# Nanobody variants against thiamine-monophosphate kinase

The binder covers a largely helical surface of thiamine-monophosphate kinase (ThiL) from Prochlorococcus marinus, where lysines, glutamates and neutral polar side chains lie alongside a tryptophan. It is a 120-residue nanobody, and residues are numbered sequentially along each chain rather than by an antibody scheme. All structures and effects on binding are computed predictions, not measurements.

Target sequence: MLKEENTQEILHDLGEQEILNRLRKYMDYGQIDDDTALIKSYKKELIINTDMLVEDVHFSEITTNPNHIGWKAVATNLSDLACSGLEEVIGITVGLSAPSSTPWSWVDGVYTGIKAALNKFGGKLLGGDCSNGKQKTLCITALGTKGPLNLHRSNARPGDYLITSGPHGLSRLGLSLLLSDPITKSINVPNLLKEHAIKAHQEPQPPIKALQTLLKCKPYAMPWNAAATDSSDGLLEAIESLCRSSNCTAVVDHKNLPKHADWPSGKQWNDWCLEGGEDFELVVSLPPNWAKAWLKAMPCTKAIGRMKEGPAKAMWSNGETIQKAMDTKFEHF

Starting binder sequence: QLQLVESGGGLVQAGGSLRLSCTASGFEYDMGWFRQGPGKEREFVASITVSGGNTYYADSVKGRFTISRDNAKNTLYLQMNSLKSEDTAVYYCAAVHNWSTTEPKEYNYWGKGTRVTVSS

Computed backbone of the complex, before any changes:
């Protein structure tokens, strides 16, 4: 019999000291015993981000397990740093709030996912805290060094190429597959697309490699400035945000929407590509020679349109304003 | 260069159990077990994602084999129960960046294998 069959150890029964003792394996020797982590002085600017993942807001145990939750918490933080020009991940701190009835195996799974993501993308678990609360919540603060790129939504200029770092809609499709949504049962989704969509939802990849390649492709004569934002709230929202901040029009070509190779045709599928959310890609506006270099160096990138002088909005190449297909707004308050 | 070293193979009677291990020099990969029987092509057995959150099994081993990973020890496991003579093969540990799959050609790194023989 496996030892785990007999363990229904809950946080209440373990107590704070035993929980901390068990968390030692996820940290450098002695770190859990310190109230603070020492960060060596850097000659570069530091960037810092905090995100919260809240049960039934950002995750559900129907569609994710503790390993996925831990991974996602790191990945979403690192995506935000990447969109600010991250060079190197220094580390994270983790605040965890959960009911006292929560099994230890849940906490252990979360930290397993956290450590897996750090091992992949860089950085260390620098510290954290656990507390009793009614709703499972993770609060991750991530720290990194800033690289030389000044990424800002206001840096788009007429004549730029509008480029995505990867396909869009995968996380939304993954969610529908995991929920057994009737729409996914009525169509023949190829197995490879199913696998990619589910992984995109449960184990998202922050766009760190895309950012590194973007940096390497910068023409020597150009300033270190580029327009970028992430697509976590959806591709259309990302494009519109660039337009608003830069006072430019984005002209998008229907044929160049950033779809997975096996993405189905149809209105629903185009709507998910544009508005699906949680894709954690870069949406970038670049001068033509930088854009061409990046597109060549990184095959998952796609030029989806051009920035033009005009009102701050997104338009199709035929001149029609791109309309939101879904009246979906997420607001915490 | 990623190094993968399998262990735990051997001779076992039908109905018996074995546990395979694979120690890796790095552990930021999706990982899997494949096997190659006499005169056959290498076939998928099981895989597990880097977070440990997803596991996949070939139909022929579902319910009998369990894949797991211990990221703290950089070790992948395959627990094989209710072994059959058809399970006789060389078992290979494999690793891939990001996009685990059932296709051997998609995997970037391979161990040398460990032999499992199931006698009747």
């Amino acid at each position: 019999m496996l030892k785990e069959e007999n363990t229904q150890e809950i946080l209440h029964d373990l107590g704070e000291q035993e929980i901390l003792n068990r968390l030692r394996k996820y940290m450098d020797y002695g770190q859990i015993d310190d109230d603070t982590a020492l960060i060596k002085s850097y000659k570069k600017e530091l960037i810092i981000n905090t995100d919260m993942l809240v049960e039934d807001v950002h995750f559900s145990e129907i569609t994710t397990n503790p390993n996925h939750i831990g991974w996602k918490a790191v990945a979403t933080n690192l995506s935000d740093l990447a969109c600010s020009g991250l060079e190197e991940v220094i580390g994270i701190t983790v605040g965890l709030s959960a009911p006292s009835s929560t099994p230890w195996s849940w906490v252990d799974g979360v930290y397993t996912g956290i450590k897996a993501a750090l091992n992949k993308f860089g950085g260390k678990l620098l510290g954290g805290d656990c507390s009793n609360g009614k709703q499972k919540t993770l609060c991750i603060t991530a720290l990194g060094t800033k690289g030389p790129l000044n990424l800002h939504r206001s840096n788009a200029r007429p004549g730029d190429y509008l480029i995505t770092s990867g396909p869009h809609g995968l996380s939304r499709l993954g969610l529908s597959l995991l929920l057994s949504d009737p729409i996914t049962k009525s169509i023949n989704v190829p197995n490879l697309l199913k696998e990619h969509a589910i992984k995109a939802h449960q184990e998202p990849q922050p766009p760190i490699k895309a950012l590194q390649t973007l940096l390497k492709c910068k023409p020597y004569a150009m300033p270190w400035n580029a327009a970028a934002t992430d697509s976590s709230d959806g591709l259309l929202e990302a494009i519109e945000s660039l337009c608003r901040s830069s006072n430019c029009t984005a002209v998008v070509d229907h044929k160049n929407l950033p779809k997975h190779a096996d993405w189905p045709s149809g209105k629903q599928w185009n709507d998910w590509c544009l508005e699906g959310g949680e894709d954690f890609e870069l949406v970038v506006s670049l001068p033509p020679n930088w854009a061409k270099a990046w597109l060549k160096a990184m095959p998952c990138t796609k030029a989806i349109g051009r920035m033009k002088e005009g009102p701050a909005k997104a338009m199709w190449s035929n001149g029609e304003t791109i309309q939101k297909a879904m009246d979906t707004k997420f607001e915490h308050f | 260069q990623l190094q993968l070293v399998e262990s735990g193979g051997g001779l076992v009677q039908a109905g018996g159990s074995l546990r395979l291990s694979c120690t890796a020099s790095g552990f930021e990969y999706d990982m899997g077990w494949f096997r190659q029987g006499p005169g056959k092509e290498r076939e998928f057995v099981a895989s597990i994602t880097v977070s440990g959150g997803n596991t996949y099994y070939a139909d022929s081993v579902k319910g009998r084999f369990t894949i797991s990973r211990d990221n703290a020890k950089n070790t992948l496991y395959l627990q094989m129960n209710s072994l059959k003579s058809e399970d006789t093969a060389v078992y290979y540990c494999a690793a891939v960046h990001n996009w685990s799959t059932t296709e051997p050609k998609e995997y970037n790194y391979w161990g040398k294998g460990t032999r499992v023989t199931v006698s009747s």

In the starting model, binder Val50 and Ser51 rest against target Trp71, and binder Thr49 and Ser51 hydrogen-bond to target Glu203. Binder Asp30 forms a salt bridge with target Lys199, while binder Glu28 lies against target Lys120. Each mutant is made from and compared with the reference, the best design so far.

1. Due to Asn98→Glu and Trp99→Leu, the predicted interaction is essentially unchanged. Binder Asn98 hydrogen-bonds to target Lys120 and, through its backbone, to Lys199, whereas Glu98 only grazes target Lys120 and Gln205. Binder Trp99 lies against target His196 and Lys199, while the smaller leucine scarcely reaches Lys199. New contacts from binder Thr49, Ser51 and Gly53 may offset these losses. Neither edit is kept.

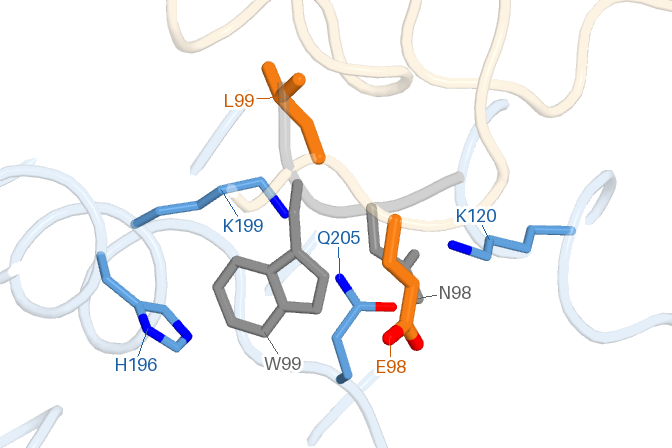
Asn98→Glu and Trp99→Leu near target Lys120, His196 and Lys199, with old side chains gray, new ones orange and target residues blue. The close-ups each come from a single predicted structure, whose polar contacts are dashed; only those that persist from model to model count as bonds in the text.

2. The predicted outcome of Asn98→Glu alone is no real change in binding. The glutamate keeps the backbone hydrogen bond to target Lys199 and exchanges the bond to Lys120 for a salt bridge with Lys209. Trading one lysine partner for another appears to be an even exchange, and the starting design remains the reference.

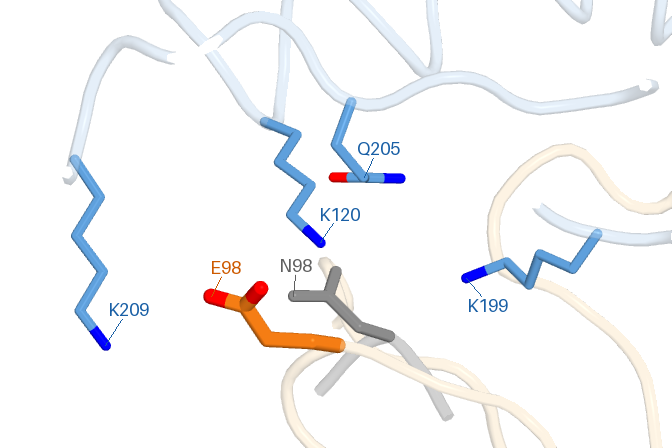
Asn98→Glu with target Lys120, Lys199, Gln205 and Lys209.

3. For modelled binding, His97→Asp with Asn98→Glu is slightly beneficial. Binder His97 only brushes target Lys120, but the aspartate makes a backbone hydrogen bond to it and salt bridges with both Lys120 and Lys209. Binder Glu98 is left with glancing contacts. Since Asn98→Glu alone is neutral, the small gain probably comes from placing Asp97 between the two lysines. Both edits are carried forward.

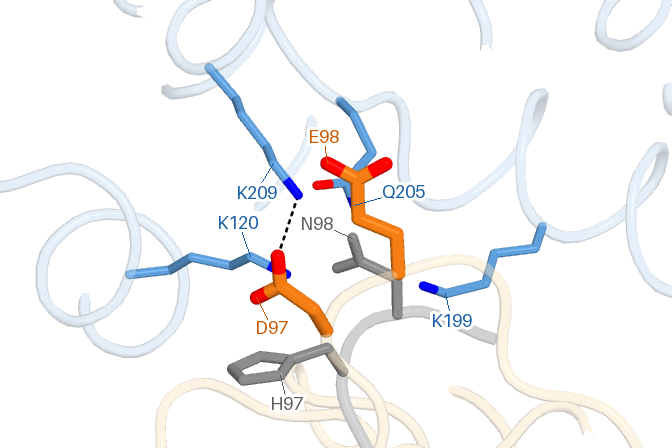
His97→Asp and Asn98→Glu with target Lys120, Lys199, Gln205 and Lys209.

4. Due to Asn54→Ala, the computed interaction is undermined. Binder Asn54 hydrogen-bonds to target His68 and Gln202, which a methyl side chain cannot do. The mutant cannot be placed reliably on the target, so the loss of these bonds is a likely cause rather than an observed one. The reference keeps Asn54.

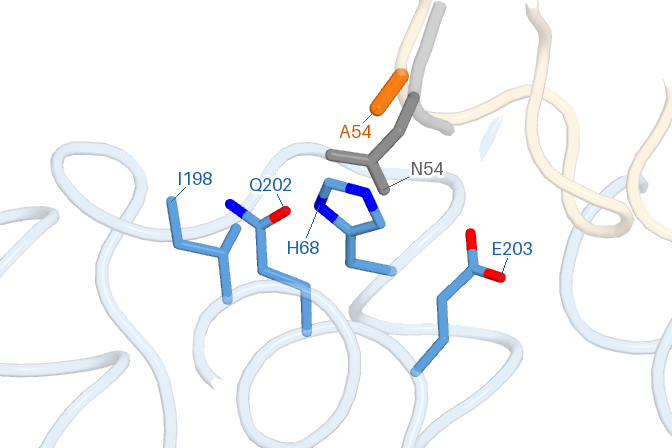
Asn54→Ala with target His68, Ile198, Gln202 and Glu203.

5. The outcome of Gly53→Tyr is a large predicted loss of binding. In the reference, the backbone of binder Gly53 hydrogen-bonds to target Asn65 and His68; with tyrosine, the binding arrangement becomes uncertain. Glycine probably permits a close approach or a loop shape that a bulky ring disrupts. The edit is dropped.

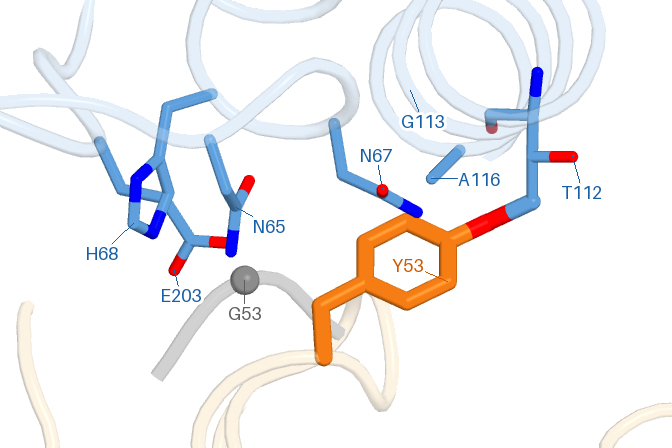
Gly53→Tyr with target residues including Asn65, Asn67 and His68.

6. For predicted binding, Asn54→Tyr is strongly detrimental. The asparagine that links target His68 and Gln202 is replaced, and no dependable placement of the binder results. Tyrosine can also hydrogen-bond, but its hydroxyl sits at the end of a long, rigid side chain that is probably too large here. The reference is unchanged.

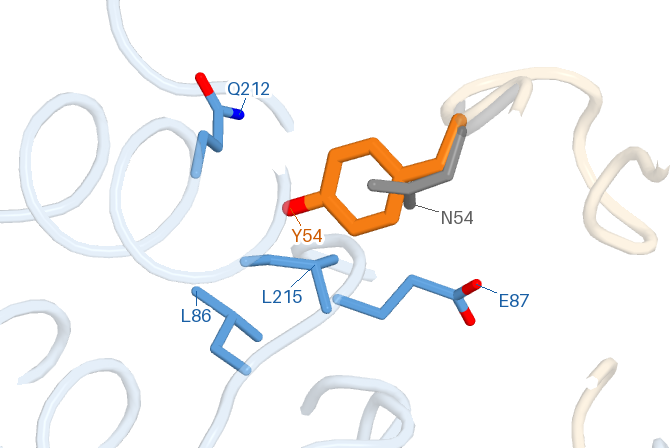
Asn54→Tyr, with the old binder superimposed on the new pose and target Leu86, Glu87, Gln212 and Leu215 drawn.

7. Due to Asn54→Ser, the modelled interaction is reinforced. Serine retains the hydrogen bonds to target His68 and Gln202. Elsewhere, binder Thr102 gains a hydrogen bond to target Glu195, and binder Ser51 loses its packing against target Glu203. Taken with the alanine and tyrosine mutants, this suggests that the site suits a compact hydrogen-bonding group, with serine fitting more easily than asparagine. This mutant becomes the reference.

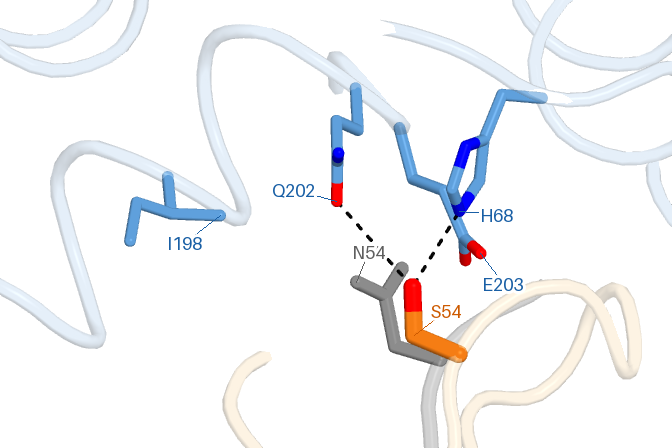
Asn54→Ser with target His68, Ile198, Gln202 and Glu203.

8. The expected outcome of Asp97→Tyr with Glu106→Met is no real change in binding. The tyrosine keeps the backbone bond to target Lys120 and lies against Lys120 and Lys209, so packing may substitute for the lost salt bridges. The methionine gives up the glutamate's faint contact with target Leu192. Binder Thr102 loses its hydrogen bonds to target Glu195, while binder Ser68 and Asp70 reach the target's N-terminus. Neither edit is retained.

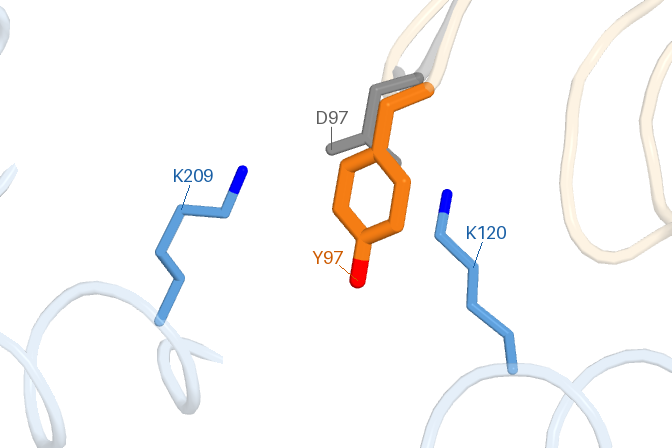
Asp97→Tyr with target Lys120 and Lys209.

9. For computed binding, Tyr56→His with Trp99→Leu is neutral. Binder Tyr56 only skims target Ile198 and Gln202, and the histidine makes no lasting contact. The leucine preserves the tryptophan's packing against target His196 and Lys199, though not Ala200, and binder Thr102 again loses its bonds to target Glu195. Neither large aromatic side chain appears essential, but the reference stands.

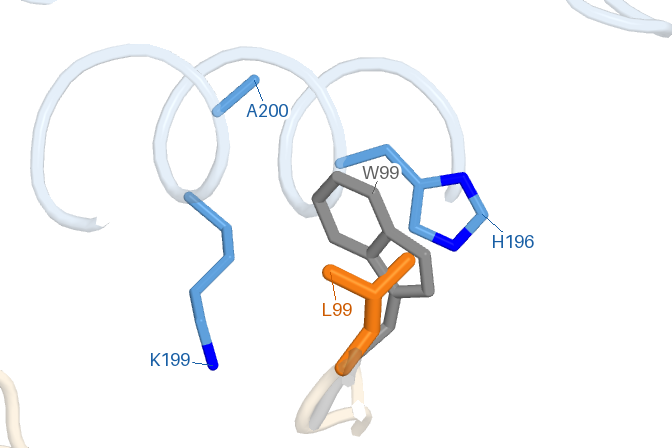
Trp99→Leu with target His196, Lys199 and Ala200.

10. Due to Asp97→Met and Thr102→Tyr, the predicted interaction is weakened. The methionine loses the aspartate's backbone bond and salt bridges, hardly meeting target Lys120 and Lys209. The tyrosine gives up the threonine's hydrogen bonds to target Glu195, instead resting against target Asn191 and Glu195 and bonding to the backbone of Leu192. Either set of lost polar contacts could be responsible, and both edits are discarded.

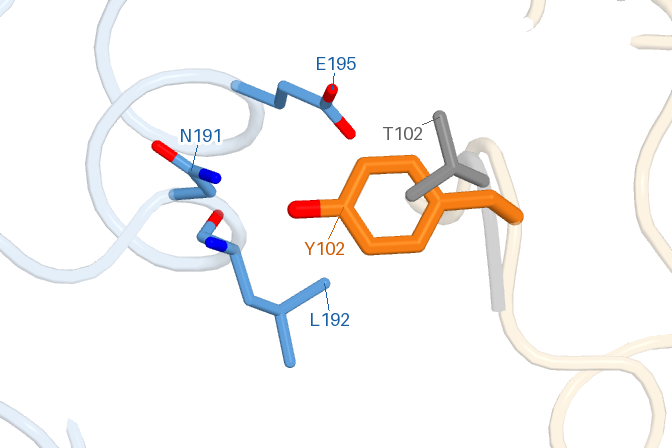
Thr102→Tyr with target Asn191, Leu192 and Glu195.

11. The outcome of Thr49→Ser with Asp97→Tyr is a slight gain in predicted binding. The serine keeps the hydrogen bond to target Glu203 without the threonine's packing. The tyrosine keeps the backbone bond to target Lys120 and replaces the salt bridges with packing against that lysine, whose long hydrocarbon stem can suit an aromatic ring. Neither edit is tested alone, so the gain belongs to the pair, and both enter the reference.

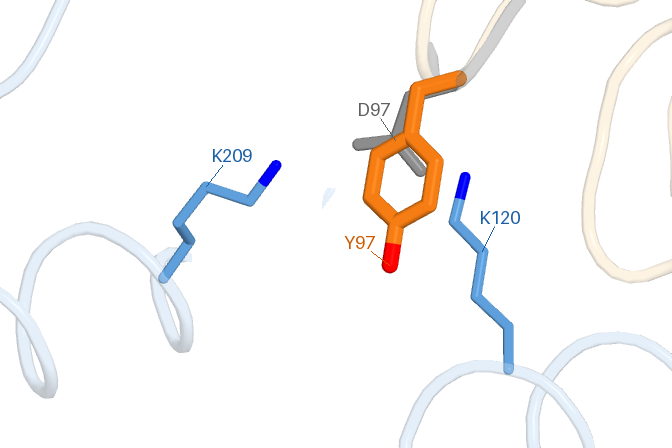
Asp97→Tyr beside target Lys120 and Lys209.

12. For modelled binding, Ser51→Asp with Tyr97→Gln is strongly detrimental. In the reference, binder Ser51 fits against target Asn67, Trp71 and Glu203, hydrogen-bonding to Asn67 and Glu203, while binder Tyr97 holds target Lys120. The mutant has no trustworthy bound structure. A carboxylate beside target Glu203 would plausibly be repelled, although losing the tyrosine ring may also contribute. Neither edit is kept.

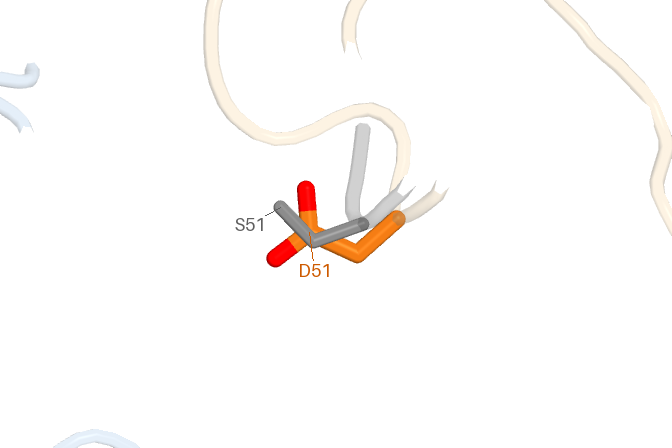
Ser51→Asp, with the old binder superimposed on the new pose and no target residue near enough to be drawn.

13. Due to Glu103→Trp, the computed interaction is undermined. Binder Glu103 has no stable partner on the target, whereas the tryptophan lies against target Leu192 and His260 and makes a backbone hydrogen bond to His260. Binder Tyr97 loses its backbone bond to target Lys120, but other contacts are gained, so the contacts do not readily explain the result. The reference keeps Glu103.

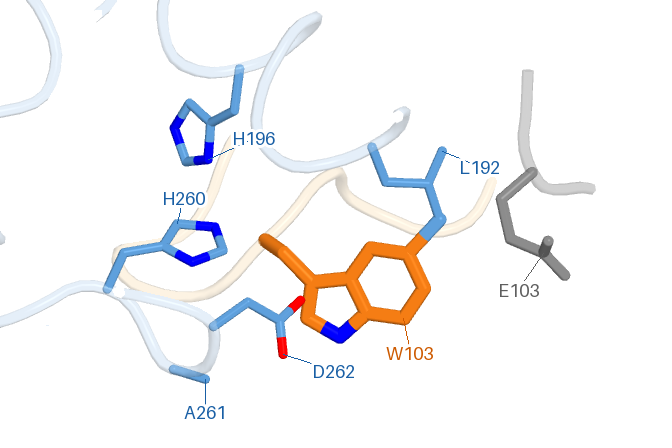
Glu103→Trp near target Leu192, His196 and His260, with the old binder superimposed on the new pose.

14. The predicted outcome of Tyr97→Trp with Trp99→Ser is a gain in binding. Binder Trp97 preserves the backbone bond and packing with target Lys120, while binder Ser99 touches target Lys199 but no longer His196. Binder Glu106 now hydrogen-bonds to that histidine, and binder Thr101 settles against target Leu192. Removing bulk at position 99 may let the loop sit closer, although the effects of the two edits cannot be separated. Both are carried forward.

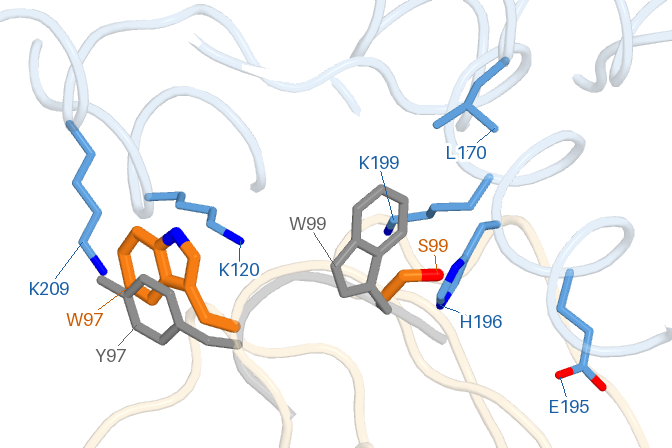
Tyr97→Trp and Trp99→Ser with target residues including Lys120, His196 and Lys199.

Mutant 14 is the best design overall, with a confidently modelled interface and far better predicted binding than the start. It carries Thr49→Ser, Asn54→Ser, His97→Trp, Asn98→Glu and Trp99→Ser.

Final binder sequence: QLQLVESGGGLVQAGGSLRLSCTASGFEYDMGWFRQGPGKEREFVASISVSGGSTYYADSVKGRFTISRDNAKNTLYLQMNSLKSEDTAVYYCAAVWESSTTEPKEYNYWGKGTRVTVSS

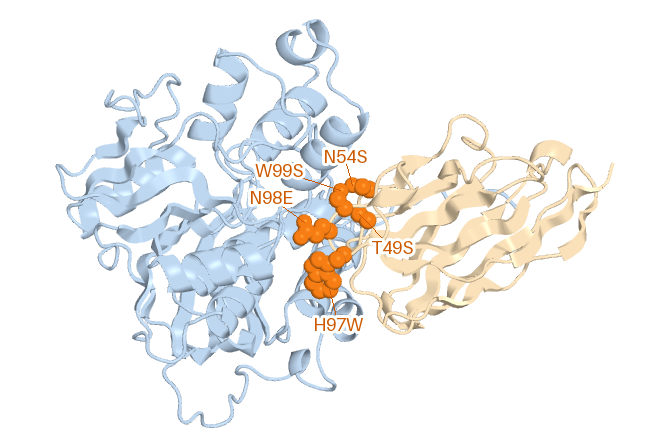
The whole final complex, with the target pale blue, the binder pale orange and side chains that differ from the start as orange spheres.

The predictions favor small side chains across binder positions 49 to 54: hydroxyls at 49 and 51 for target Glu203, valine at 50 against target Trp71, glycine at 53 beside target Asn65, and serine at 54 for target His68 and Gln202. They disfavor tyrosine at 53 or 54, alanine at 54 and probably a negative charge at 51.

Across the rest of the interface, they favor a residue at binder position 97 that holds target Lys120 through a backbone bond plus either a salt bridge or aromatic packing. The best combination pairs tryptophan there with serine at 99. It also keeps binder Glu28 on target Lys120, binder Asp30 on target Lys199, binder Thr101 and Thr102 on target Leu192 and Glu195, and binder Glu106 on target His196. Tryptophan at 103 is disfavored despite its added contacts, as is tyrosine at 102 combined with methionine at 97.